The target is a GNAT family N-acetyltransferase from Lactobacillales.

Target sequence: MKTFKNYTQVDTEVLREIWNDILVDGVAFPGLDLYSSAAFEIKLAAYDQVDVLLVDDQIAGYYLIKANNEGRASHIANGTYAVNKAFRGQGLINDLVANSIETAKMHGFRGIQFNAVVVENKAAIHTYEKFGFEIVGTIPGGFQVKDGRYVDMHIMYLDLTKTNP

Starting minibinder sequence: MRRLRRRSAEDDELASRLLRLLRALADEFAASPDAEDVDGDGSTLQSIRDFFSPYPERIGVSYDEAADAYRREARRARRERRERRRRR

Modelled complex:
């Protein structure tokens, strides 16, 4: 059974472990700093919303929503999706993206932007395109993967002012 | 070649000290019923900046993240305090 809930403080350690596992993978998240519990709690507190996906009462993944930029550009959301490695390969990214779009609309965002979608992540790109995200730019060599190669990364965007009610 | 950074126990303690500072500043804002601007006159944000001055790369979060965390926690704490008072 799949359910969503807002993040609560008791979830922090599991969410931190999921995030740090993705950083260790070194192919999707650009950060280099493995989070301590306190640092991760500060990170989560800086977001407008963090929602946790439960599958049979287990944390299977989560998404984070905040303004992508400040001031006059703060009406565009940034979304980040993290899937627990024990639950990968079940299409849960579809559930995370779908729910995050509704969350971004509820917060009054006019669009969602991804800043660093590694071009080698074809499965994620196909998922995002299915939800109506478009590639609006590509940074050549913008991301260094774990094996040391510099690979391209996409900037992708979903216009929420044009999506169905 | 860029490498992942693991935090030392000292770095983890710095992050814990920052978290405690942010909570204390948020509690001060929440307890100040006449304060309207969560950033105030800038002294709260300066306190956060001063924390970063000797430790800019050791904490694992940026100043901007810490400032945003403070603002959101401060607003949430004030809402909860006002709601508890209305139930009386």
């Amino acid at each position: 059974m799949k359910t969503f809930k807002n993040y609560t403080q008791v979830d922090t350690e599991v969410l931190r472990e999921i995030w740090n596992d993705i950083l260790v993978d070194g192919v999707a998240f650009p950060g280099l700093d493995l989070y301590s519990s306190a640092a991760f709690e500060i990170k989560l507190a800086a977001y407008d919303q963090v929602d946790v996906l439960l599958v049979d009462d287990q944390i299977a993944g989560y998404y984070l929503i905040k303004a992508n930029n400040e001031g006059r550009a703060s009406h565009i959301a940034n979304g980040t999706y993290a899937v627990n490695k024990a639950f990968r390969g079940q299409g849960l990214i579809n559930d995370l993206v779908a729910n995050s779009i509704e969350t971004a609309k509820m917060h009054g965002f006019r669009g969602i932007q991804f800043n660093a979608v590694v071009v080698e992540n074809k499965a994620a790109i196909h998922t995002y395109e299915k939800f109506g995200f478009e590639i609006v730019g590509t940074i050549p060599g913008g991301f260094q993967v774990k094996d040391g190669r510099y690979v391209d990364m996409h900037i992708m965007y979903l216009d929420l002012t044009k999506t169905n009610p | 070649m860029r490498r992942l950074r693991r935090r030392s126990a000292e770095d983890d303690e710095l992050a814990s000290r920052l978290l405690r500072l942010l909570r204390a500043l948020a509690d001060e804002f929440a307890a100040s019923p006449d304060a309207e601007d969560v950033d105030g006159d800038g002294s709260t944000l300066q306190s956060i900046r001063d924390f970063f001055s000797p430790y800019p790369e050791r904490i694992g979060v940026s100043y901007d993240e810490a400032a945003d965390a403070y603002r959101r926690e401060a607003r949430r704490a004030r809402r909860e305090r006002r709601e508890r008072r209305r139930r009386r």

All structures and binding effects described here are predicted by computation, and none has been measured at the bench.

Round 1 tries R3E, which makes for a far worse predicted binder against the target. R3 lies in the binder's N-terminal loop and only grazes target L32. With glutamate there, the complex cannot be modelled reliably. So light a contact does not explain the loss, although the nearby binder residues R5 and R7 both pair with target D33, and a new negative charge may be unwelcome beside them. The starting design remains the current lead.

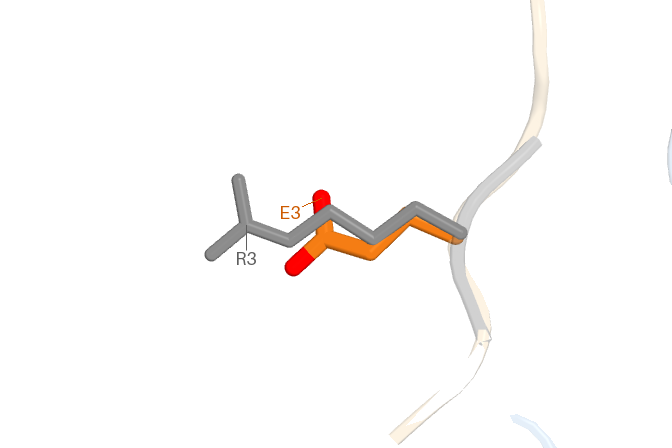
R3E is shown with the old side chain in gray and the new one in orange, while target residues, blue in the close-ups, are too distant to be drawn here. These views use one predicted model apiece and draw its polar contacts as dashes; some don't hold up in repeat predictions, and the text doesn't count them.

Bottom line on A69S in round 2: poorer predicted binding. A69, in the binder's third helix, rests its methyl group against target I42, A45 and A46. The serine variant has no dependable pose to inspect, but a hydroxyl in this nonpolar patch would plausibly pay a price for shedding its water. Alanine stays.

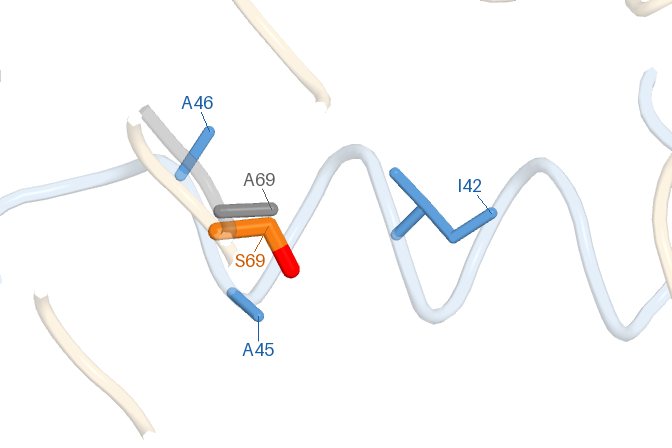
A69S is shown with target I42, A45 and A46.

What happens to predicted binding with I59L in round 3 is that it falls sharply. I59 sits in a binder loop at the very edge of contact with target A39, and the leucine variant's placement is uncertain. The interface offers little explanation. Moving the side chain's branch point may disturb the loop or the binder's own packing, and the substitution is dropped.

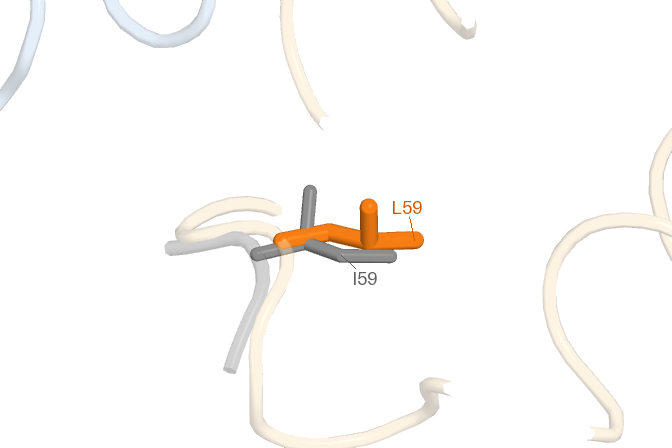
I59L is shown with no target residue near enough to draw.

Against the target, R6I in round 4 is predicted to make a much worse binder. R6, in the N-terminal loop, lies against target L34, whereas the isoleucine variant yields no trustworthy arrangement. Isoleucine might seem a natural partner for leucine, but the adjacent binder residue R5 forms backbone hydrogen bonds with target L32 and L34. A branched, uncharged neighbor could upset that pairing or weaken the attraction to target D33. R6 is retained.

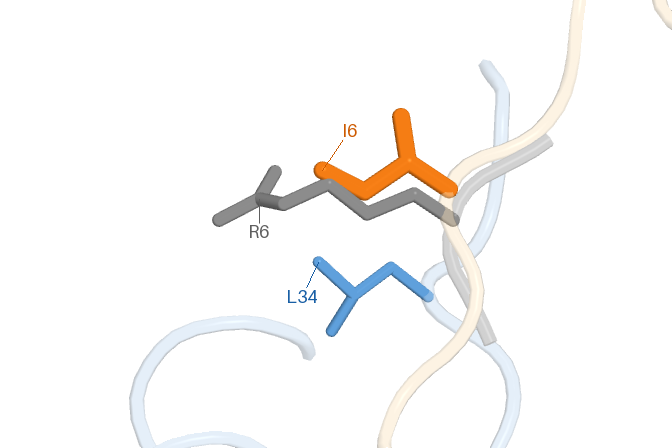
R6I is shown beside target L34.

For round 5, the bottom line on E65K is much poorer predicted binding. E65, in the binder's third helix, forms a salt bridge with target K43. Lysine would put two positive charges together, a likely source of trouble, though the variant's pose is too uncertain to confirm this. The starting design is still the current lead.

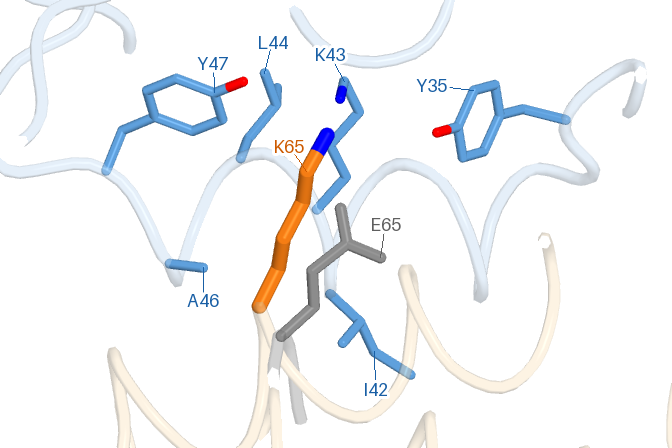
The E65K variant is laid onto the earlier design's pose, with target Y35, I42, K43, L44, A46 and Y47.

With D12E in round 6, predicted binding goes up. Position 12, in the binder's first helix, touches target S36 both before and after the change, so no new partner accounts for the gain. Glutamate keeps the negative charge and adds one methylene, which may let it settle more comfortably against the serine. The D12E design becomes the current lead.

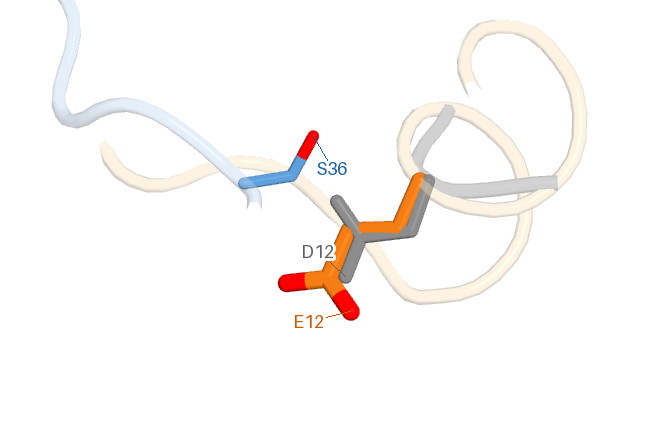
D12E is shown beside target S36.

Round 7 applies A69S on top of D12E, and it makes for a far worse binder in the prediction. The binder's alanine still meets target I42, A45 and A46, and serine again leaves the binding arrangement unresolved. The improvement in the first helix apparently does nothing to make this patch accept a polar group. The current lead keeps A69.

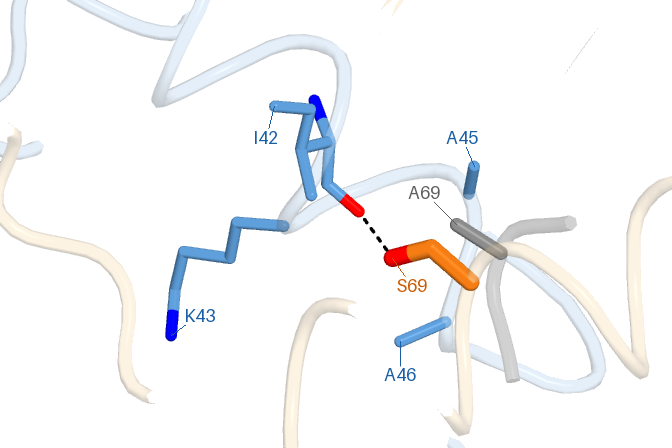
A69S is shown with target I42, K43, A45 and A46.

Bottom line on D68W in round 8: improved predicted binding. D68, in the binder's third helix, leans on target A46, and tryptophan keeps that same partner. An alanine methyl has little to offer a carboxylate, whereas a broad indole ring can cover it, so better nonpolar contact is a reasonable inference. The current lead now carries D12E/D68W.

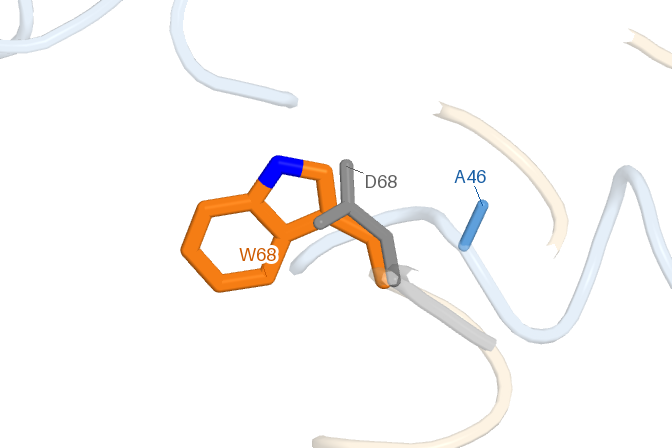
D68W is shown beside target A46.

When round 9 adds A69S to D12E/D68W, predicted binding goes down. In the current lead, binder A69 contacts target A45 and A46. The serine variant can be placed this time, and it touches both of those as well as target I42. Gaining a neighbor is evidently not enough, perhaps because the hydroxyl is still chemically mismatched with its surroundings. The substitution is discarded.

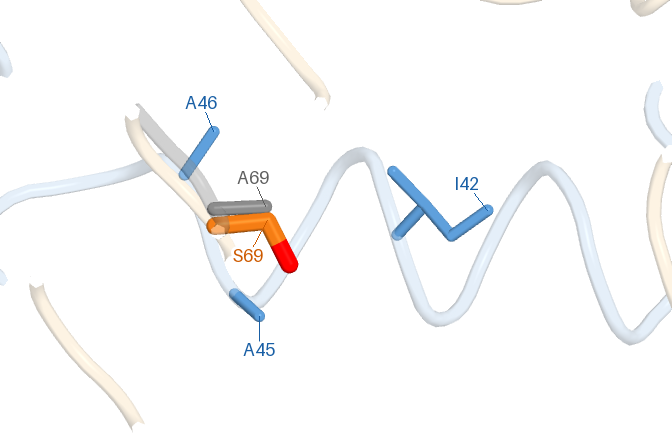
A69S is shown among target I42, A45 and A46.

Against the target, L19I in round 10 makes for a much weaker modelled binder. L19 extends from the binder's first helix to target A38, E41 and I42, while the isoleucine variant has no convincing pose. Isoleucine branches closer to the backbone and is less favorable in a helix, so it probably cannot reproduce leucine's fit despite being equally large. L19 stays.

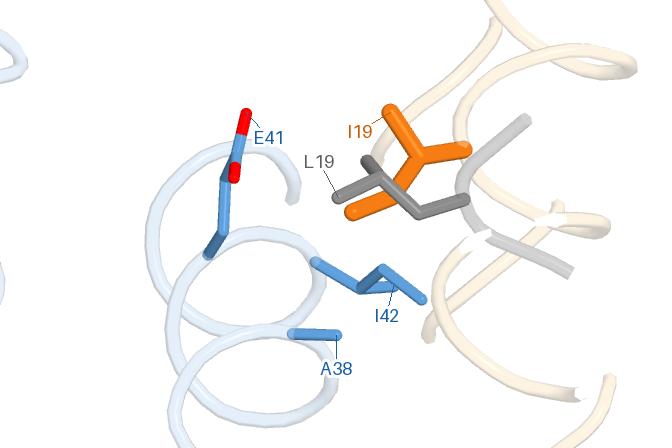
L19I is shown with target A38, E41 and I42.

The bottom line on A69W in round 11 is far poorer predicted binding. Binder A69 fits closely against target A45 and A46, and with tryptophan no reliable complex emerges. The ring that is welcome at binder position 68 probably has no room one residue along, where the helices seem to approach closely. The current lead remains D12E/D68W.

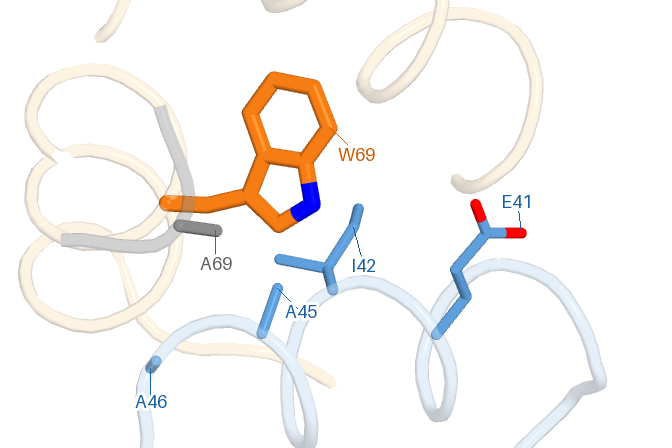
A69W is shown with target E41, I42, A45 and A46.

What happens to predicted binding with R72K in round 12 is that it stays about where it was. R72, in the binder's third helix, lies along target A46, Y47 and D48, forming a salt bridge with D48 and hydrogen bonds to the backbone of the other two. Lysine loses those hydrogen bonds but preserves the packing and the salt bridge, suggesting that length and positive charge matter most here. With no clear gain, the current lead keeps arginine.

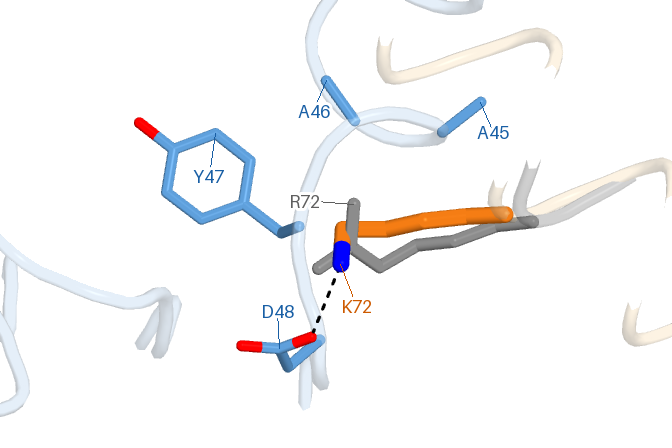
R72K is shown with target A45, A46, Y47 and D48.

Round 13 brings E73L, which makes for a better predicted binder. In the binder's third helix, both the old and new side chains only brush target A45. Elsewhere, binder R2 loses its hydrogen bond to target Y150 and binder L4 loses contact with target L34, so the contacts do not explain the improvement. Leucine may stabilize the helix or suit the edge of the nonpolar patch better than a charge does. The current lead becomes D12E/D68W/E73L.

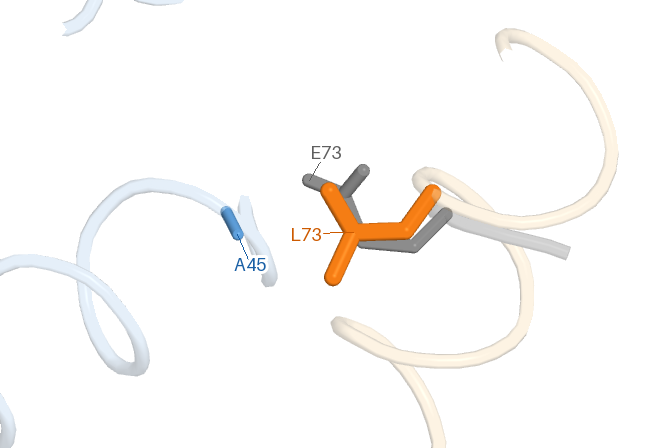
E73L is shown beside target A45.

Bottom line on A69S in round 14, now added to D12E/D68W/E73L: much poorer predicted binding. Serine keeps alanine's contacts with target I42, A45 and A46 and adds hydrogen bonds to the backbone of I42 and A46. Binder R2 and L4 recover their contacts with target Y150 and L34, respectively, and binder L73 settles onto target A45, while binder R72 loses its hydrogen bond to the backbone of target Y47. The new bonds may fail to repay the cost of burying a hydroxyl, an interpretation that fits each earlier serine result. Alanine is kept.

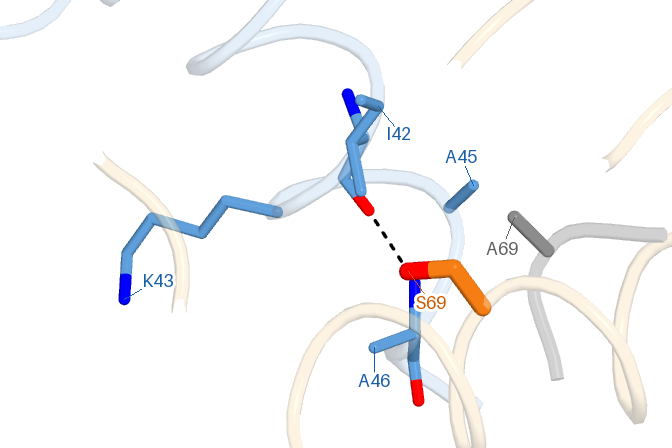
A69S is shown among target I42, K43, A45 and A46.

With E65L in round 15, predicted binding drops steeply. In the current lead, binder E65 no longer forms its original salt bridge and only skims target I42, K43 and A46. Leucine makes fuller contact with target K43 and A46, while binder L4 gains target L34 and binder L73 gains target A45. These added contacts do not account for a loss. Since lysine also fares badly here, a negative charge near target K43 may be useful even without a direct bridge. E65 stays.

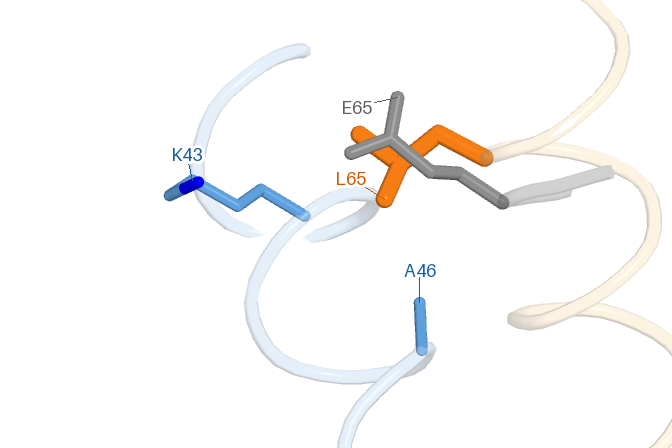
E65L is shown with target K43 and A46.

Against the target, V61F in round 16 makes for a far worse predicted binder. V61, in a binder loop, nestles against target A39 and I42, and phenylalanine extends that contact to target K43. Binder R7 trades its salt bridge with target D33 for a hydrogen bond to the backbone of target L34, binder A69 loses target I42, and binder L73 gains target A45. These scattered changes suggest that the larger ring shifts how the binder sits. Valine is retained.

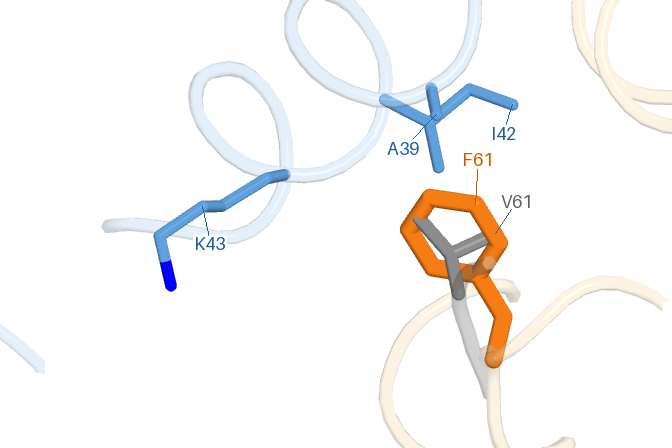
V61F is shown with target A39, I42 and K43.

The best design overall is D12E/D68W/E73L, which has a confidently modelled interface and is predicted to bind far better than the starting design.

Final sequence: MRRLRRRSAEDEELASRLLRLLRALADEFAASPDAEDVDGDGSTLQSIRDFFSPYPERIGVSYDEAAWAYRRLARRARRERRERRRRR

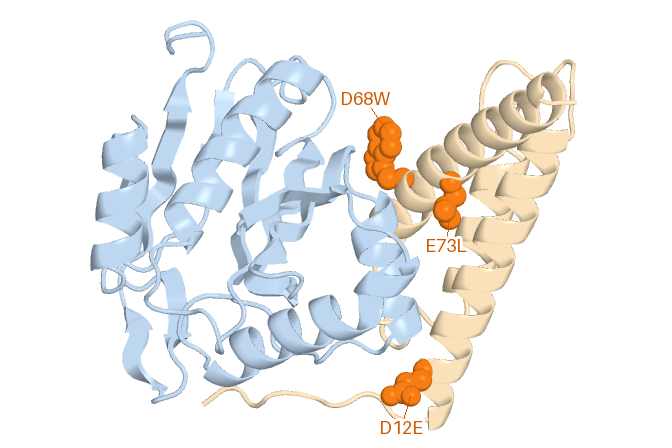
The whole final complex is shown with the target in pale blue, the binder in pale orange and the side chains changed by D12E/D68W/E73L as orange spheres.

The predictions favor a binder that covers the target helix bearing A38, A39, I42, A45 and A46 with closely fitted nonpolar side chains. Binder A15, L18, L19, L22, V61 and A69 form this center. Among the residues tried, it prefers leucine at 19, compact valine at 61 and alanine at 69. The predicted gains lie around its rim, with glutamate at binder position 12, tryptophan at 68 and leucine at 73.

Complementary charges surround that patch: binder R7 pairs with target D33, binder R23 with target E41, and either arginine or lysine at binder position 72 with target D48, while binder E65 lies near target K43. The binder's N-terminal loop adds a second attachment, with L4 on target L23, V24 and L32, R2 hydrogen bonded to target Q144, and the R5 backbone paired with target L32 and L34.

On the binder, the predictions argue against a hydroxyl or a large ring at 69, an aromatic ring at 61, and giving up the negative charge at 65. They also favor keeping R3, R6 and I59 despite their limited contact with the target, and treating swaps between leucine and isoleucine at 19 and 59 as real changes of shape.